Biochemist: The target is the archaeal protein archease: MIMEMYEYFDVTADVGIIARGISIDELFVNSARAVFNVMANLDKIKPVKEVSFEISSNSIEELILDYLTYLLALKDIHGMLFSEFEVGIDDNNFKLRGIARGDEIKEEHEIKTEVKAITYHLMEIKKNKLWEVKFVVDV

The starting minibinder is: NETEELEEKLLDLIVQAYKLRQMLKEARKNKNPEKIKEVEEILEELEEGMEEVIELAKENQEEGANPEIGEQIPEVPEEIKENKEEIEELAQ

This is the structural model for those sequences.
Amino acid sequence: MIMEMYEYFDVTADVGIIARGISIDELFVNSARAVFNVMANLDKIKPVKEVSFEISSNSIEELILDYLTYLLALKDIHGMLFSEFEVGIDDNNFKLRGIARGDEIKEEHEIKTEVKAITYHLMEIKKNKLWEVKFVVDV
Amino acid sequence: NETEELEEKLLDLIVQAYKLRQMLKEARKNKNPEKIKEVEEILEELEEGMEEVIELAKENQEEGANPEIGEQIPEVPEEIKENKEEIEELAQ
Repeated sequence: MIMEMYEYFDVTADVGIIARGISIDELFVNSARAVFNVMANLDKIKPVKEVSFEISSNSIEELILDYLTYLLALKDIHGMLFSEFEVGIDDNNFKLRGIARGDEIKEEHEIKTEVKAITYHLMEIKKNKLWEVKFVVDV
Repeated sequence: NETEELEEKLLDLIVQAYKLRQMLKEARKNKNPEKIKEVEEILEELEEGMEEVIELAKENQEEGANPEIGEQIPEVPEEIKENKEEIEELAQ
């Protein structure tokens, strides 16, 4: 059985996301990929420009929410869409160093819909064979 | 530098706006009209502050770091800054 690193589920009016990773770092990365694939065709966004940042939070669930929210803000301030992500997480202290790569927004990116917020609704992080998170994005 | 300070302020305002929009969504789901009105008022003031910072950033780019304009960078309205703790409480 081949498991997808992220997938979507129906929520009335919004979009549900399930993301997975071998590590907590990869879980964050794949969550970001899922969010940006809601807004555009992720495969069309060339990773030719780079933004780096640091954030910290009070829990791992807060950290992923803050990470995804921060990426949305970086998208807006730089007029970019991102398709490649790197993170280094100190999950004992809930600190994250991140890199996001993408390009200025272009028609070739095949814009779909805007993500207006990342929500705590249905947020769950758990580990079985893989790390997994469920969350909802407001569109 | 002054341009970096403007961008950092704008980034912080944008992050706060995303958090407020999430709070608004939850307040509407819970059908809490007082919370909806409070969050909407804060969000409107925040968006006005963002527009002012953007305008100053554009003027700095076009005119090349005018010191007088830079010194007049508008701050986020004090109500928004003082309400940051309230925003976090509303997110509960």

Structural biologist: The structures here are modeled, so every effect on binding is a prediction, not a measurement.

Biochemist: In the binder's first helix, E7 grazes target I77, and R21 grazes target K116 and A117. What's E7H+R21Y likely to do to binding?

Structural biologist: Likely diminish it greatly. No reliable binding mode emerges, so contacts can't tell us which substitution is responsible. The starting design remains our template, the best so far.

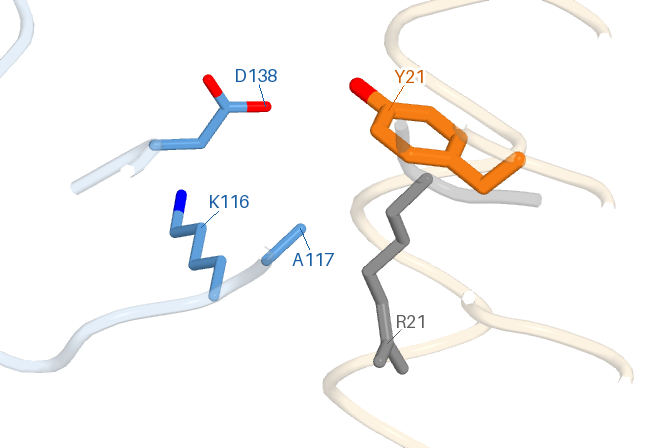
R21Y beside target K116, A117 and D138, with the old side chain gray, the new one orange and target residues blue. The close-ups each come from a single predicted structure, whose polar contacts are dashed; the text follows the consensus of the predictions, so the two can differ.

Biochemist: Binder L10 rests on target I77, and K25 forms salt bridges with target D14 and D138. In helix 3, Q72 and E79 make no lasting contact. Does L10I+K25H+Q72M+E79K make this a better binder?

Structural biologist: Yes, it's predicted to, and it becomes the template. I10 keeps the I77 contact. H25 hydrogen-bonds to target D14 and packs against T119 and D138, while binder Q22 gains a hydrogen bond to the target's I118 backbone. Histidine may suit this polar patch by combining bonding with a flat packing surface, but no substitution is isolated.

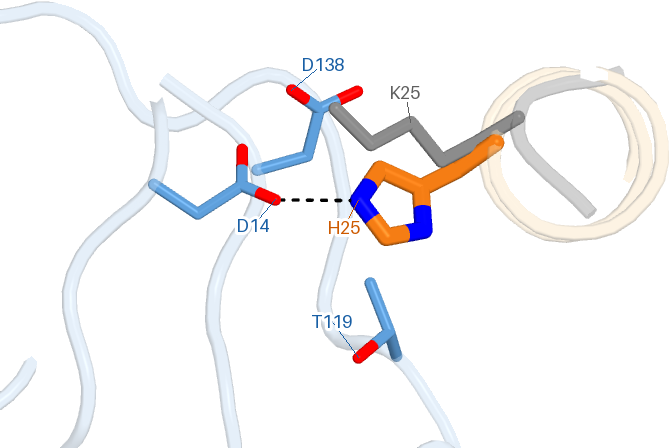
K25H beside target D14, T119 and D138.

Biochemist: Binder Y18 lies against target T69, L72, A73, D76 and K116, hydrogen-bonding to D76. What is the expected affinity change for Y18K?

Structural biologist: None to speak of, so the template stays. However, the binder sits differently, with K18 meeting target S56, S57 and N58. This doesn't show that lysine can replace the ring at its original site.

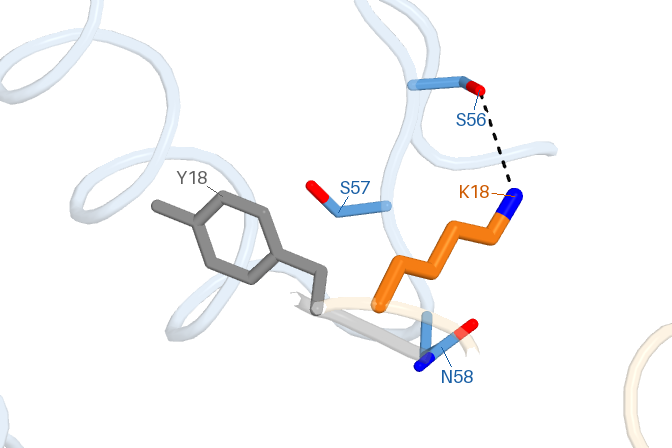
Y18K beside target S56, S57 and N58, with the template overlaid on the mutant's pose.

Biochemist: Binder R21 leans on target K116, Q22 bonds to the I118 backbone, E26 skims Y120 and H121, and K29 pairs with D14. Is R21K+Q22H+E26P+K29L predicted to bind more strongly?

Structural biologist: No, it appears to bind more weakly. K21 still reaches target K116, and H22 meets T119 and Y120, but the backbone bond and salt bridge disappear. Those losses could contribute, as could proline's tendency to disrupt a helix.

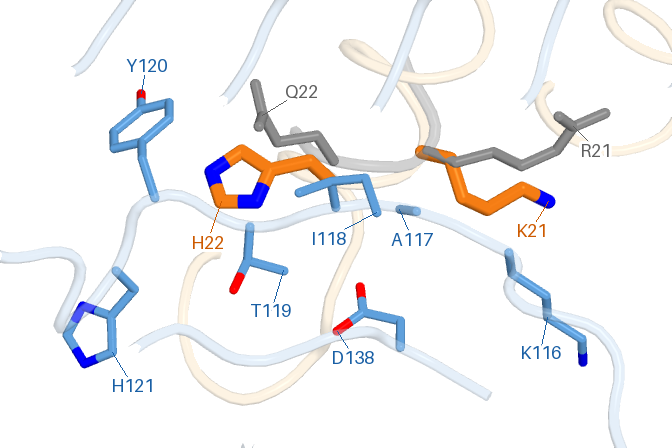
Q22H and R21K beside target K116 through H121 and D138.

Biochemist: Binder I10 contacts target I77. Where does the I10M mutant land relative to the template?

Structural biologist: On par in the predictions, so it isn't kept. Methionine also touches I77, suggesting that this contact accepts differently shaped hydrophobic side chains.

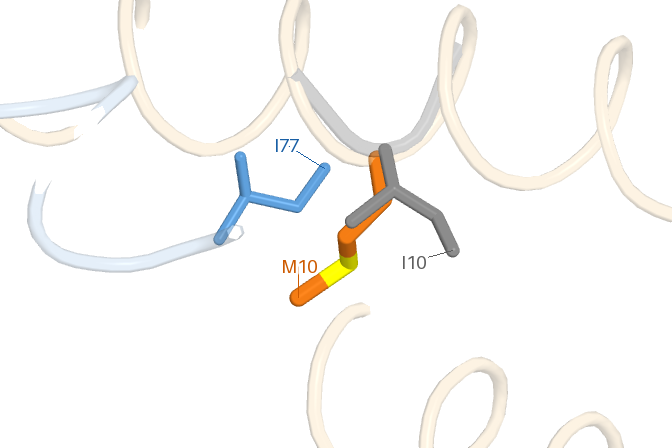
I10M beside target I77.

Biochemist: Now pair that substitution with one at binder K29, the salt-bridge partner of target D14. True or false: I10M+K29D would cost some binding.

Structural biologist: False; predicted binding is retained, and the template is unchanged. M10 stays on target I77, D29 hydrogen-bonds to target H121, and binder H25 also meets H121. The salt bridge seems dispensable, or these contacts compensate.

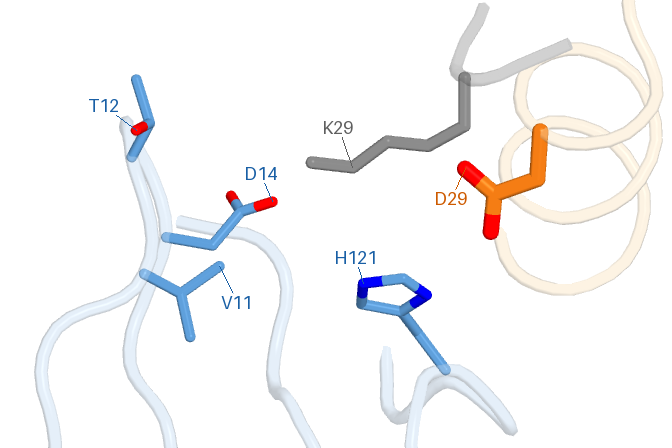
K29D beside target V11, T12, D14 and H121.

Biochemist: Binder R21 packs against target K116. What's R21T alone likely to do to binding?

Structural biologist: Likely diminish it. Threonine touches K116 and A117, so lost packing isn't an obvious explanation. Binder E75 now approaches target D76, which may be repulsive, and arginine's positive charge may be useful near target D138.

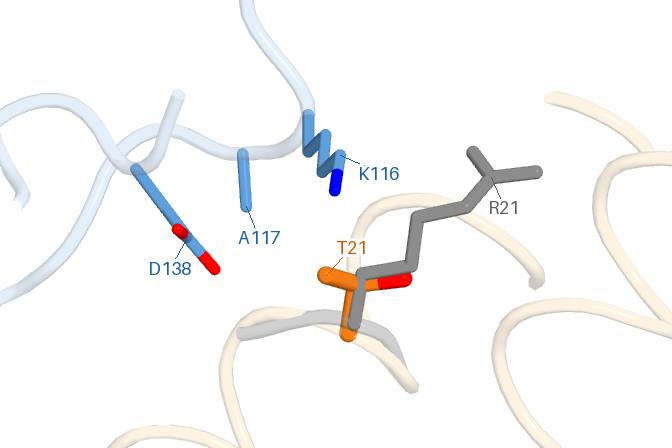
R21T beside target K116, A117 and D138.

Biochemist: Binder L11 nestles among target Y70, A73, L74 and I77. I14 touches target A73, D76 and I77, V15 touches Y70, and R21 touches K116. Does L11G+I14V+V15E+R21L make a better binder?

Structural biologist: No, a far worse one by prediction, with no dependable placement. Shrinking two hydrophobic side chains and charging a third probably undermines the nonpolar patch, and glycine may loosen the helix.

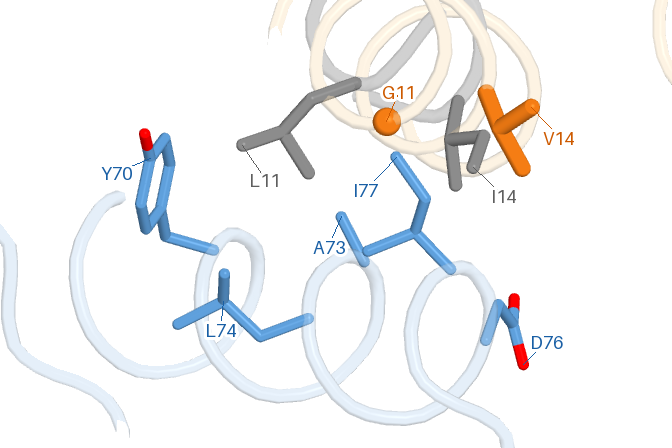
L11G and I14V overlaid on the template's pose, beside target Y70, A73, L74, D76 and I77.

Biochemist: Binder R21 contacts target K116, while K35, in helix 2, has no regular partner on the target. What affinity change is expected for R21Q+K35L?

Structural biologist: A decrease. Q21 touches target K116 and A117, and L35 stays out of contact. The resemblance to R21T points toward losing arginine as the cause, though K35L could contribute.

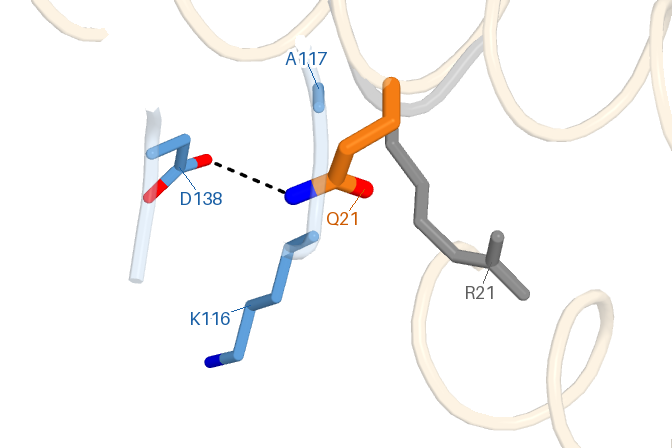
R21Q beside target K116, A117 and D138.

Biochemist: Binder Q22 hydrogen-bonds to the target's I118 backbone. Is Q22N predicted to bind more strongly?

Structural biologist: No, it appears weaker. N22 rests on target T119 without that bond, and binder H25 loses its packing against target D138. Asparagine has the same amide but is one carbon shorter, so reach probably matters.

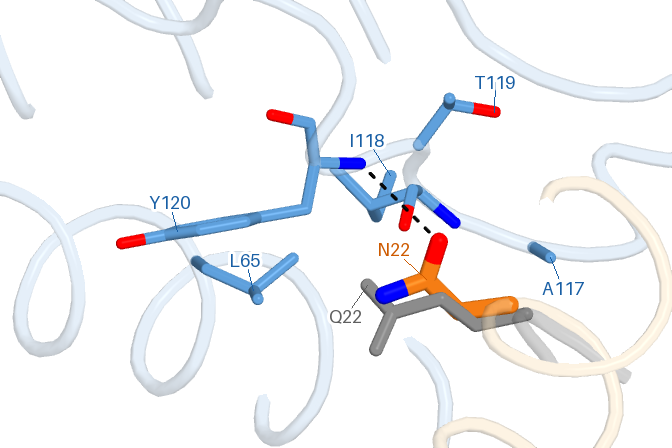
Q22N beside target L65 and A117 through Y120.

Biochemist: Binder L11 occupies the target's Y70, A73, L74 and I77 patch, and R21 adjoins target K116. Where does L11Y+R21W land relative to the template?

Structural biologist: Far below it in predicted binding, without a trustworthy docking arrangement. The bulky rings may fit poorly, but their effects can't be separated from each other or from losing arginine.

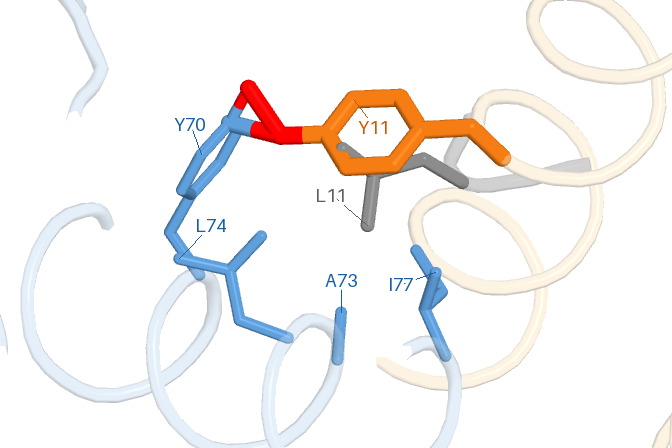
L11Y beside target Y70, A73, L74 and I77.

Biochemist: Binder Y18 spans the target helix and K116, bonding to D76, while E26 brushes target Y120 and H121. True or false: Y18D+E26Q would cost some binding.

Structural biologist: True, binding is predicted to weaken. The binder shifts, placing D18 near target E62 and D66, while Q26 finds no stable partner. Replacing a ring with a negative charge probably suits this acidic surface poorly.

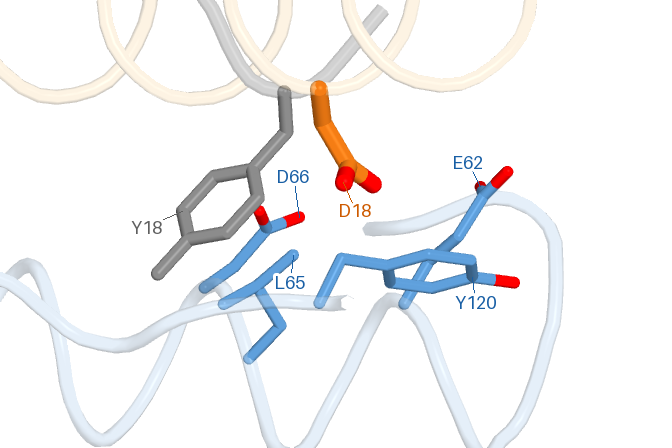
Y18D beside target E62, L65, D66 and Y120, with the template overlaid on the mutant's pose.

Biochemist: Binder N83, in helix 3, makes no consistent target contact. What's N83L likely to do to binding?

Structural biologist: Likely enhance it, and this mutant becomes the template. L83 also stays off the target. Binder R21 gains contact with target A117, and E75 nears target D76, but these don't clearly explain the gain. Leucine favors helices more than asparagine does, so it may steady the fold.

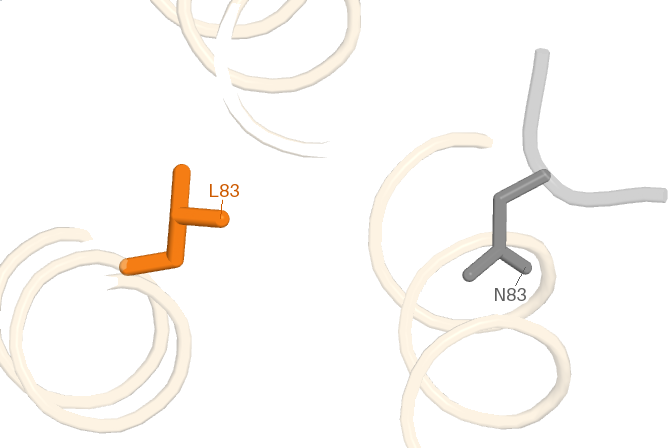
N83L with the earlier binder overlaid on the mutant's pose and no target residue near enough to draw.

Biochemist: Binder L11 and V15 cover the patch around target Y70, Q22 bonds to target I118, and E75 sits against target D76. Does L11W+V15L+Q22V+E75N make a better binder?

Structural biologist: No, it's predicted to be much worse. W11 keeps target Y70, L74 and I77 but loses A73, while L15 adds T69. V22 touches target L65 and lacks the backbone bond, and binder H25 switches its hydrogen bond from target D14 to D138. N75 removes a like-charge pairing, but any benefit is apparently outweighed.

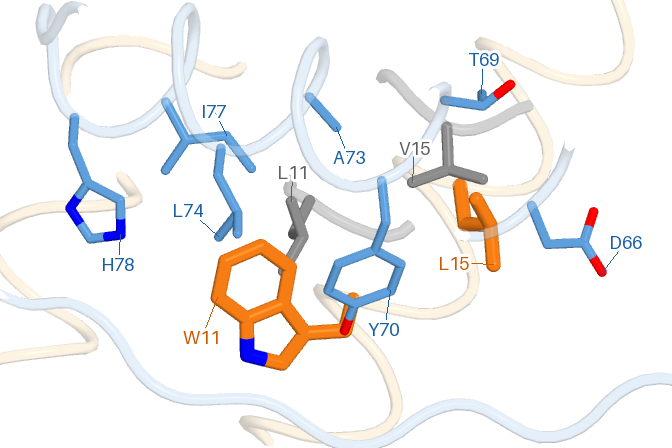
L11W and V15L beside target residues including T69, Y70, A73, L74 and I77.

Biochemist: Binder R21 meets target K116 and A117, Q22 holds I118 and Y120, R28 grazes D138, and E75 abuts D76. What is the expected affinity change for R21Q+Q22H+R28M+E75D?

Structural biologist: A large decrease, with no convincing bound arrangement to inspect. Replacing R21 or Q22 alone is already unfavorable, so losing both is a plausible cause.

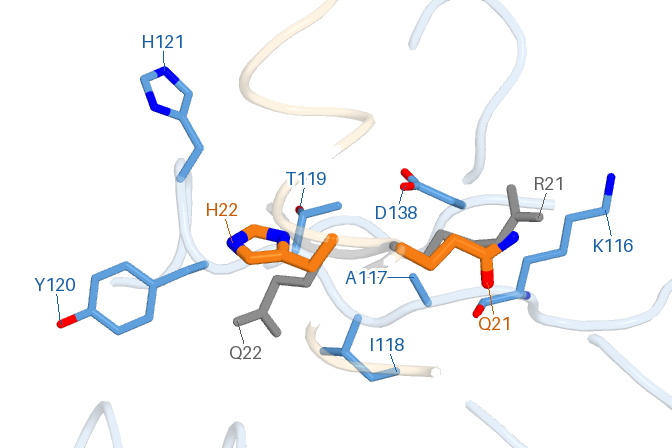
Q22H and R21Q beside target K116 through H121 and D138.

Biochemist: Binder I10 and L11 share target I77, Q22 bonds to target I118, and K29 now just brushes target H121. Is I10W+L11E+Q22Y+K29L predicted to bind more strongly?

Structural biologist: No, it appears far weaker, and its placement is uncertain. Glutamate would put charge into the hydrophobic patch, and tyrosine probably can't reproduce glutamine's backbone bond, though neither is isolated here.

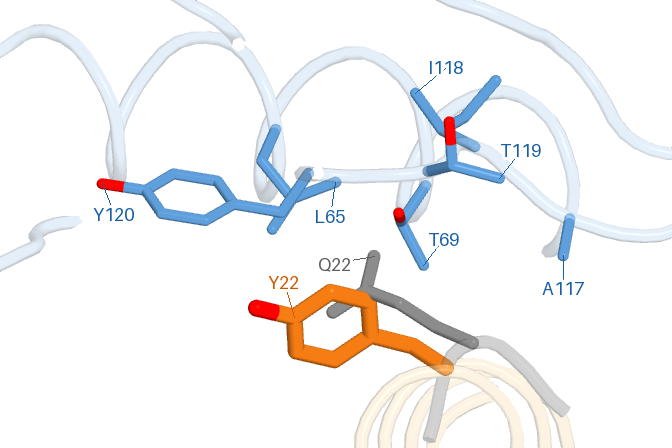
Q22Y beside target L65, T69 and A117 through Y120.

Biochemist: Binder V15 touches target Y70, and K29 lightly contacts target H121. Where does V15I+K29R land relative to the template?

Structural biologist: Above it in predicted binding, so both substitutions are kept. I15 reaches target A73 as well as Y70, while R29 packs against and hydrogen-bonds to target H121. Isoleucine's extra carbon may fill spare space, and arginine's broad polar tip may engage histidine better. Either or both could explain the gain.

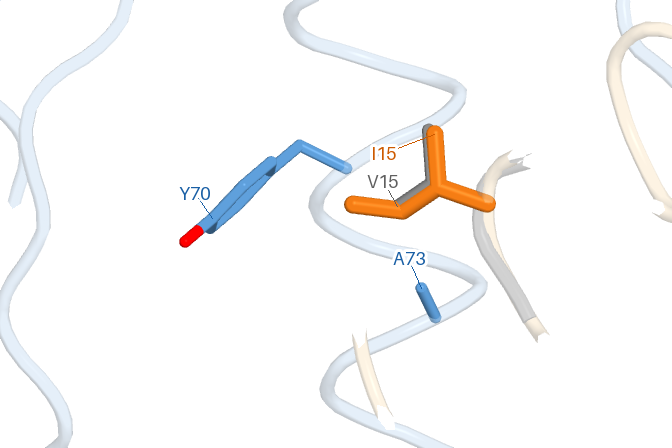
V15I beside target Y70 and A73.

Biochemist: Which design is best overall?

Structural biologist: That mutant, carrying L10I+V15I+K25H+K29R+Q72M+E79K+N83L. It has a confidently modeled interface and is predicted to bind far better than the start: NETEELEEKILDLIIQAYKLRQMLHEARRNKNPEKIKEVEEILEELEEGMEEVIELAKENQEEGANPEIGEMIPEVPEKIKELKEEIEELAQ

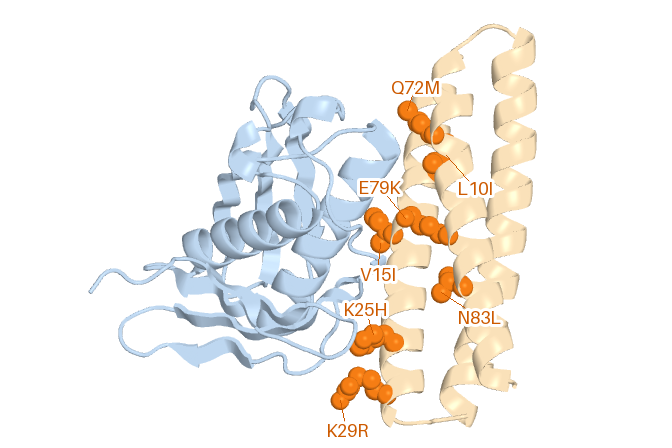
The final complex, with the target pale blue, the binder pale orange and side chains that differ from the start as orange spheres.

Biochemist: What does this target want from a binder?

Structural biologist: The predictions favor a helix that presents a hydrophobic stretch followed by a polar one. Medium-sized aliphatic side chains at binder positions 10, 11, 14 and 15 cover target Y70, A73, L74 and I77, with methionine also tolerated at 10. Binder Y18 supplies a ring and a hydrogen bond to target D76, and K19 pairs with target D66.

Further along, they favor arginine at 21, which forms a salt bridge with target D138 in the final model, and glutamine at 22, long enough to reach the target's I118 backbone. Binder H25 and R29 bond to target D14 and H121, respectively, although neither substitution is tested alone. Helix 3 adds M72 against target I77 and K79 against target D76, with leucine preferred to asparagine at 83.

They argue against replacing binder R21 or shortening Q22, and both mutants lacking Y18 shift the pose. Less certainly, because the evidence comes from combined substitutions, they disfavor glycine, glutamate or large rings at 11, acidic side chains at 15 or 18, and proline within the binding helix.